# Mutating an antibody against a DUF1425 protein

The target was a DUF1425 domain-containing protein from Candidatus Accumulibacter, possibly a single domain of it. The site consisted mainly of strands and loops, mixing acidic, basic and aromatic side chains.

Target sequence: MIVLSTLSVAAPASGLISSKVELTTSDDNVQVTDLRAVQSDRLLRVQAELTNFSPYNQQVYYRFRWLDKNGFTVWDDEPWKPMIVYGSQRQIINVSPPSLFATDFRLVLHSSRR

Starting antibody Fv: VH: EVQLVESGGGLVKPGGSLKLSCTASGFTFSDYDMSWVRQTPEKRLEWVAFISDDGSDKYYPDTVKGRFTISRDNAENTLYLQMSSLKSEDTAIYYCARGPLKRPNYWGLGTTLTVSS VL: DIQMTQSPSSLSASLGGRVTITCKASQDINKFLAWYQHKPGKGPRLLIHYASILQPGIPSRFSGSGSGRDYSFSISNLEPEDVATYYCLQGYSGLSFGAGTKLELK

Computed backbone of the complex, before any changes:
Amino acid sequence: MIVLSTLSVAAPASGLISSKVELTTSDDNVQVTDLRAVQSDRLLRVQAELTNFSPYNQQVYYRFRWLDKNGFTVWDDEPWKPMIVYGSQRQIINVSPPSLFATDFRLVLHSSRR
Amino acid sequence: EVQLVESGGGLVKPGGSLKLSCTASGFTFSDYDMSWVRQTPEKRLEWVAFISDDGSDKYYPDTVKGRFTISRDNAENTLYLQMSSLKSEDTAIYYCARGPLKRPNYWGLGTTLTVSS
Amino acid sequence: DIQMTQSPSSLSASLGGRVTITCKASQDINKFLAWYQHKPGKGPRLLIHYASILQPGIPSRFSGSGSGRDYSFSISNLEPEDVATYYCLQGYSGLSFGAGTKLELK
């Protein structure tokens, strides 16, 4: 029985974020500025903060690739989810995998002006 | 290798005009927002103009608004700064900078503008 | 308009040493703060953005921290190539650079 579970990873180093994030666009107006993952009682929860460093809105599409403990893909067929990150603003993504076998992930991002 | 090369600087009298250019190579120019930033003789850095990747949005600080015009030619991989009504306070090294307005991530070598009698 | 107070204006330190530069904003800038290195004859180089995120290719001996109005930048294990002027930039509201810190080696 787990009574209390907290996010144990504060602000990860930039190398740790980059190892889990796949950007499909060449510009860098939208960046992942915080990324946290907690595995508590076999439930993986992922929180990502996206920050728009431009003065105008960015249309973002994101999806997750879910991996098991051995690094093998257990889910890689999620549809792209849309969101708008307003100019100079931040947005939070909170997700869990559809499978209890997923213990790791890759966040795939695409952003454009519209 | 990313390269930004500014040109067109020189000596101009107060009230004069000058156009700066910045030629880009080593990346897809049309994917990136661009800025002009200047360094004064006192070594202070000041942002002076911004243009979005497709040229549809342009921003200026009040100190240059109405006197400076930023533009770009994505077919020629070139950024421009048209300056008019130049003042002695505009004397600076002018840098072309690539990337988001809040954190340009690559800068050129600069071109020097001197405004004096 | 947001004023950035950068301290010190200059400093001198020994090879292998450690230095810390600070920037204080006139209001909360919500981690929209970047650090740049500038050497004569070259363009400024982005080292750190969002207060603490290191740019790809920048050595880990460079670091940044802070929140709210108070931000710090440190270089450990100083090397000769670190001789430069360093600037902070806030991008929360408008754009304002710190006045710069000139780093010299003893």

Antibody residues are marked HC (heavy chain) or LC (light chain) and numbered sequentially along each chain; unmarked residues belong to the target. All structures were predicted, and every binding outcome was computed from them rather than measured.

## Mutant 1

HC S to Y at position 52 and S to A at 56, with LC F to M at 32 and Y to E at 50, were predicted to weaken binding greatly. No reliable complex emerged. The original LC rings had both contacted F53, and LC Y50 had hydrogen-bonded to E49 and R90. Lost aromatic packing was one possible cause.

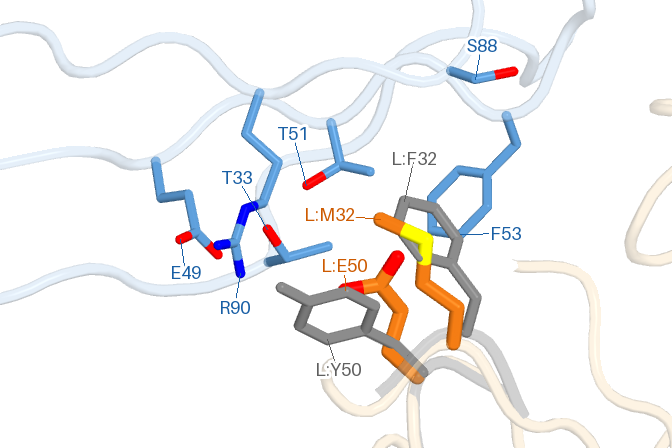
LC Y50E and F32M overlaid on the earlier pose near E49, F53 and R90, with old side chains gray, new ones orange and target residues blue. Only one of the repeated predictions is pictured each time, with dashes for its possible hydrogen bonds; the text follows the consensus of the predictions, so the two can differ.

## Mutant 2

HC D to E at positions 31 and 57 gave a predicted gain. HC E31 lost the hydrogen bond to S26, while HC E57 traded a salt bridge with R113 for packing against Y56. Elsewhere, several contacts with D28 disappeared and HC Y32 and HC R98 bonded to D27, so the benefit may have been indirect. This became the best design so far.

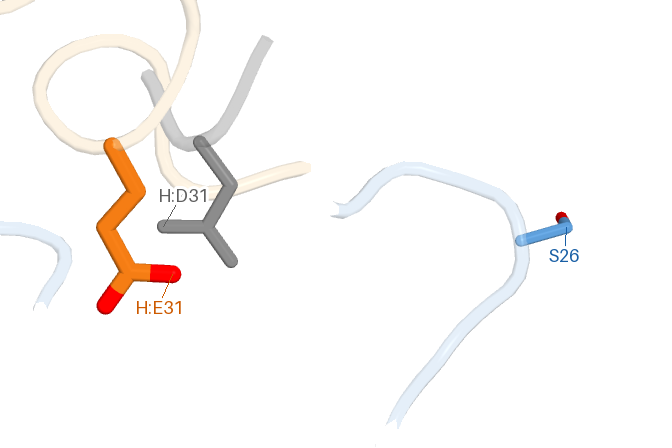
HC D31E beside S26.

## Mutant 3

HC D to H at position 33, F to Y at 50, E to G at 57 and N to G at 105 made binding much less likely, by the model. The placement became uncertain. The first three original residues had all rested against Y56, suggesting that its surroundings were disrupted.

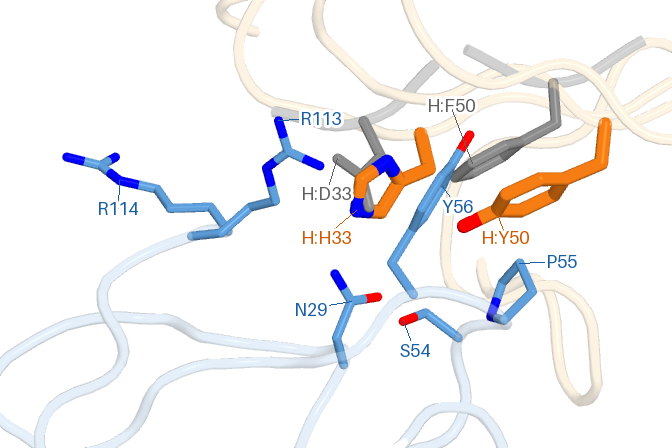
HC D33H and F50Y near N29, P55 and Y56.

## Mutant 4

HC D to R at position 33 and N to S at 105 were expected to hurt badly. HC D33 had hydrogen-bonded to N29 and Y56, and HC N105 to D27. With no dependable structure, it could only be inferred that a long cation replaced the short acid poorly.

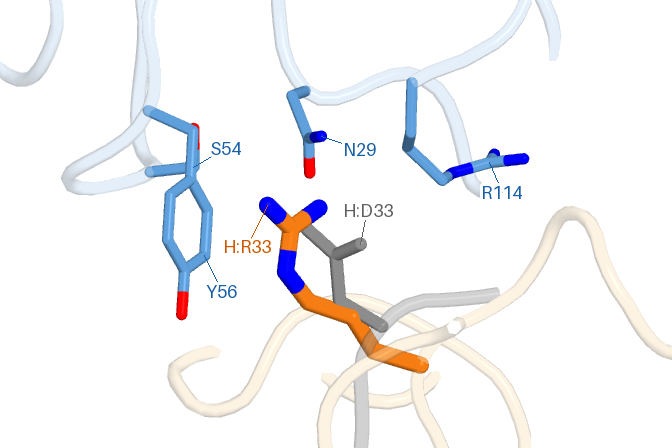
HC D33R near N29 and Y56.

## Mutant 5

LC Y to F at position 50 and I to V at 53, both in CDR-L2, brought a large predicted loss. The model could not settle on a pose. Phenylalanine lacks the hydroxyl suited to bonding with E49 and R90, and valine offers T33 less surface; either could have mattered.

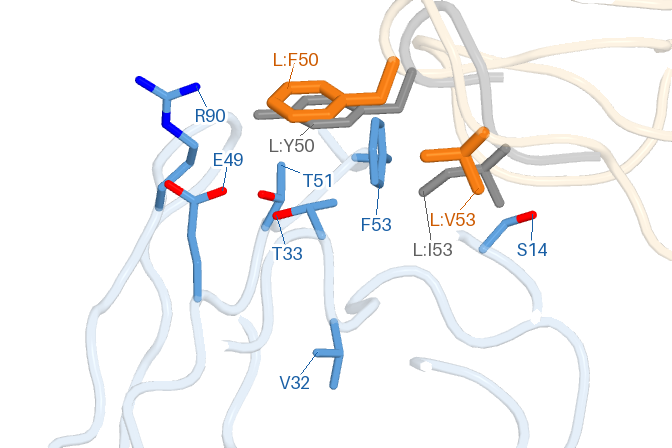
LC Y50F and I53V near T33, E49 and R90.

## Mutant 6

With HC R to S at position 103 and LC N to W at 30, binding was predicted to weaken sharply. No convincing complex formed. HC R103 had reached the backbone of S26 and D28 and lain against Q31 and F53, a span probably beyond serine. LC N30 had contacted R90 through its backbone.

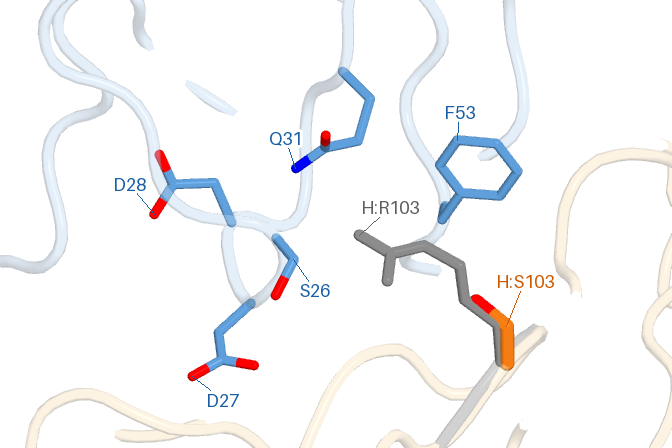
HC R103S overlaid on the earlier pose near S26, D28, Q31 and F53.

## Mutant 7

HC P to K at position 100 and LC I to F at 53 left the antibody far less likely to bind, by the model. The old residues had fitted against N29 and F53, and against T33, respectively. Larger replacements may have crowded them, though the pose was too uncertain to tell.

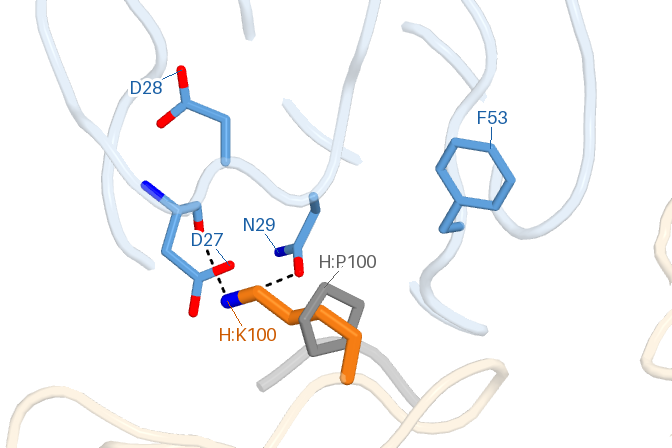
HC P100K near N29 and F53.

## Mutant 8

HC D to Q at position 33 and F to M at 50 produced a steep predicted loss. No trustworthy pose remained. The mutations removed an acid that bonded to N29 and Y56 and a ring that covered P55 and Y56, for which flexible, neutral side chains were perhaps poor substitutes.

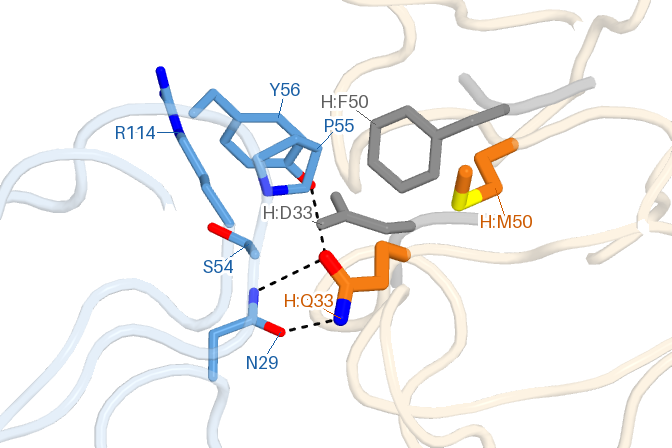
HC D33Q and F50M near N29, P55 and Y56.

## Mutant 9

HC S to D at position 56 and K to T at 102 were expected to hurt. HC S56 had only grazed R114, and its replacement made no lasting contact. HC T102 kept the backbone hydrogen bond with F53 but lost the packing on F53 and S88 and the bond to S88. Threonine was probably too short.

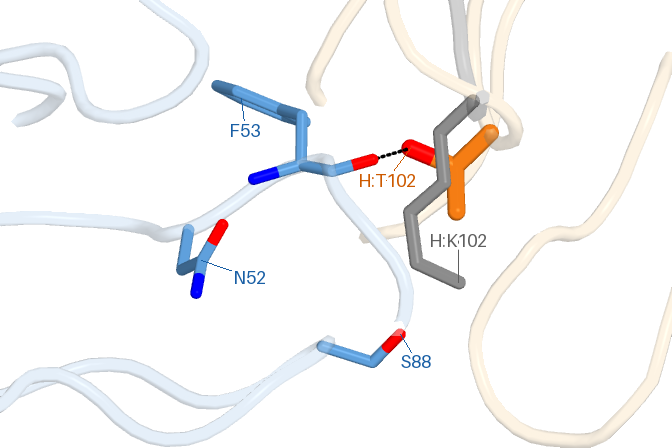
HC K102T near F53 and S88.

## Mutant 10

In CDR-H3, HC R to K at position 98 and P to R at 100 were predicted to weaken binding severely. The complex could not be placed reliably. HC R98 had formed a salt bridge with D27, which lysine might preserve, so bulk where HC P100 had met N29 and F53 was a plausible culprit.

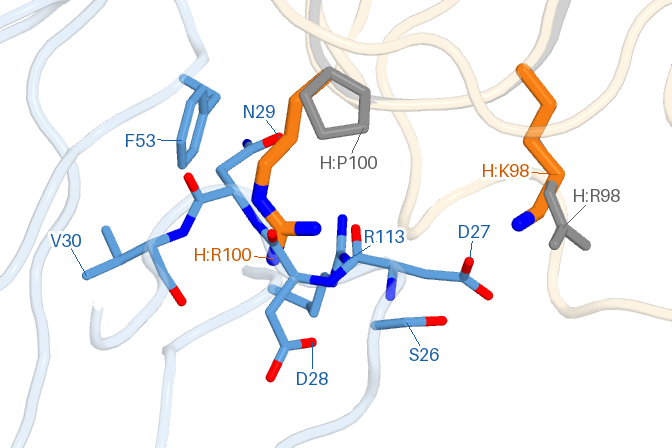
HC P100R and R98K overlaid on the earlier pose near D27, N29 and F53.

## Mutant 11

HC Y to L at position 32, D to K at 53, P to S at 100 and R to K at 103 gave a large predicted gain. HC L32 gave up a hydrogen bond to D27 but packed against S26 and D27. HC K53 exchanged a salt bridge with R114 for one with D27 and bonded to the S112 backbone. HC S100 added a backbone hydrogen bond to D28, and HC K103 a salt bridge to it. HC E31 also engaged T25 and S26.

Better pairing with the acidic loop probably outweighed the loss of the HC R98 salt bridge, although no mutation was tested alone. All four were carried forward.

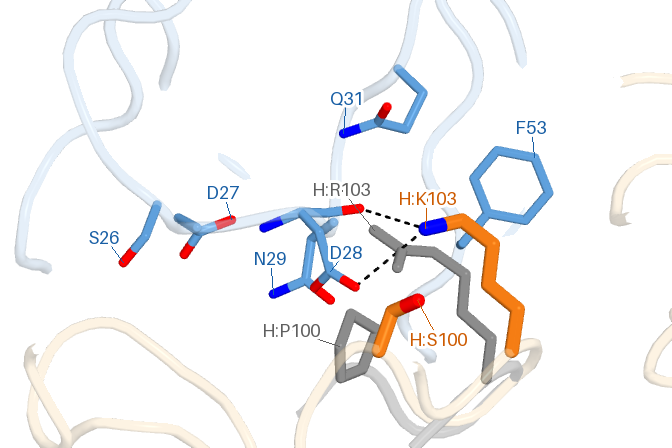
HC R103K and P100S near D27, D28, N29 and F53.

## Mutant 12

HC L to A at position 32 and LC I to L at 53 made binding less likely, by the model. HC A32 no longer reached S26 or D27, and its neighbor HC E31 lost part of its hold. LC L53 kept T33 but lost S14. The reduced packing apparently outweighed new LC hydrogen bonds to Q31 and E49.

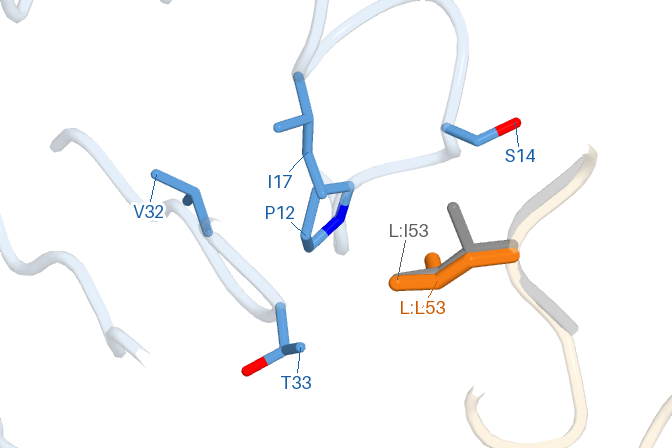
LC I53L near S14 and T33.

## Mutant 13

LC Y to G at position 92 and L to V at 95 were predicted to strengthen binding. Neither CDR-L3 position consistently touched the target, before or after. LC F32 gained packing on S88 and HC D54 lost packing on R114, but the contacts did not clearly explain the result. Both mutations joined the best design so far.

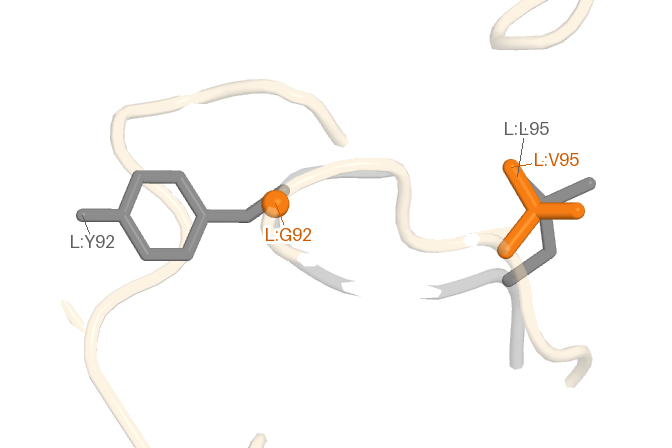
LC Y92G and L95V, with no target residue close enough to draw.

## Mutant 14

HC Y to N at position 59 and S to Q at 100 were expected to hurt greatly. The pose became unreliable. HC Y59 had lain against P55, and HC S100 against D28, N29 and F53. Losing the ring or overfilling the small space could account for this.

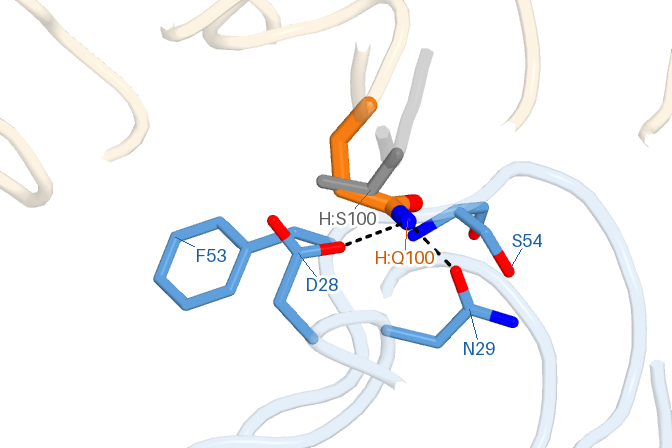
HC S100Q near D28, N29 and F53.

## Mutant 15

HC E to Y at position 31, S to Y at 100, K to L at 102 and K to R at 103 led to a heavy predicted loss. No credible complex resulted. The original residues had bonded to S26, D28, F53 and S88. Bulk at HC position 100 was again suspect, but the mutations could not be separated.

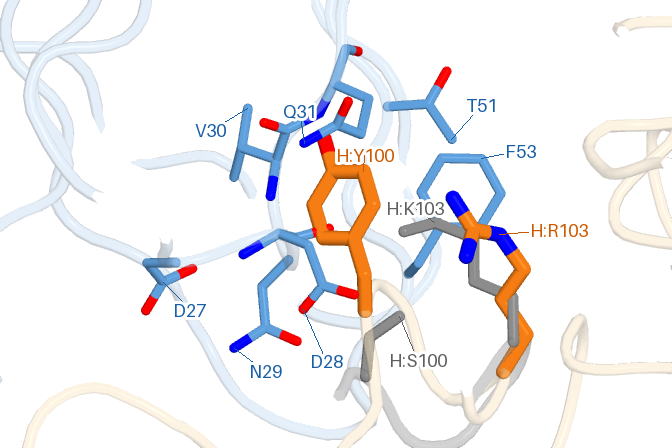
HC S100Y and K103R overlaid on the earlier pose near D28, N29 and F53.

## Mutant 16

HC D to S at position 33 and LC Y to N at 50 were predicted to weaken binding markedly. HC S33 only brushed N29 and Y56, losing both hydrogen bonds. LC N50 still contacted T33 and F53 and bonded to R90, but no longer packed against that arginine. HC E31 also lost its bonds to S26, suggesting a wider loosening.

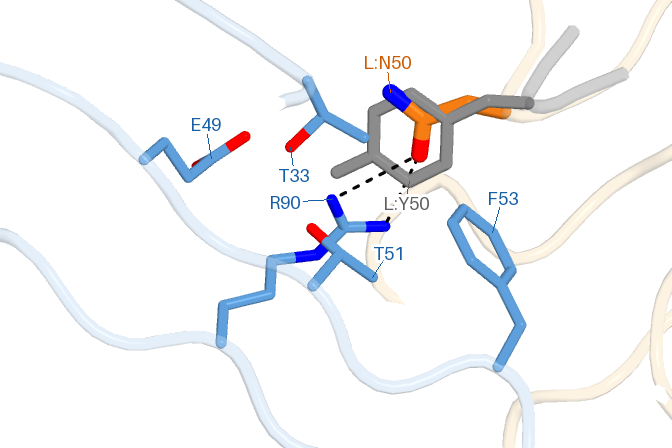
LC Y50N near T33, F53 and R90.

## What the predictions favored

The best design overall was mutant 13, which included the mutations of mutants 2 and 11 and was far more likely to bind than the start, by the model.

Final sequences: VH: EVQLVESGGGLVKPGGSLKLSCTASGFTFSELDMSWVRQTPEKRLEWVAFISKDGSEKYYPDTVKGRFTISRDNAENTLYLQMSSLKSEDTAIYYCARGSLKKPNYWGLGTTLTVSS VL: DIQMTQSPSSLSASLGGRVTITCKASQDINKFLAWYQHKPGKGPRLLIHYASILQPGIPSRFSGSGSGRDYSFSISNLEPEDVATYYCLQGGSGVSFGAGTKLELK

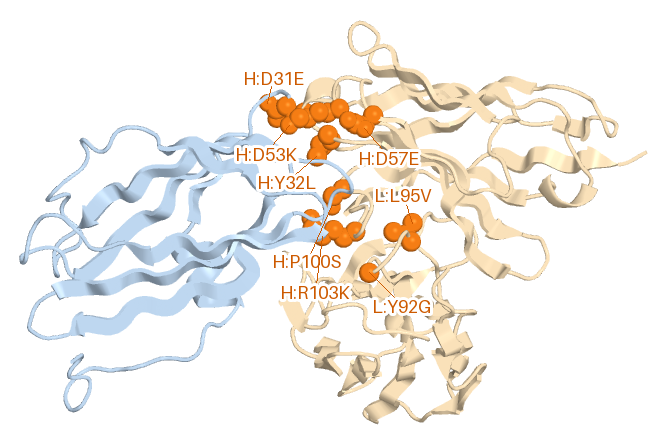
The final complex, with target pale blue, binder pale orange and mutated side chains as orange spheres.

The predictions favored lysines at HC 53 and 103 to pair with D27 and D28, with HC E31 bonding to S26 and HC L32 supplying nearby bulk. They favored a short acid at HC 33 for N29 and Y56, and aromatic rings at HC 50 and 59 against P55. Around F53, the preferred residues were the long HC K102, which also reached S88, and the aromatic LC F32 and LC Y50, which also met R90.

The changes to avoid were anything larger than serine or proline at HC 100, replacement of HC D33 or LC Y50, and shortening at HC 32, 102 or 103. Every mutant combined mutations, so these preferences remained inferences.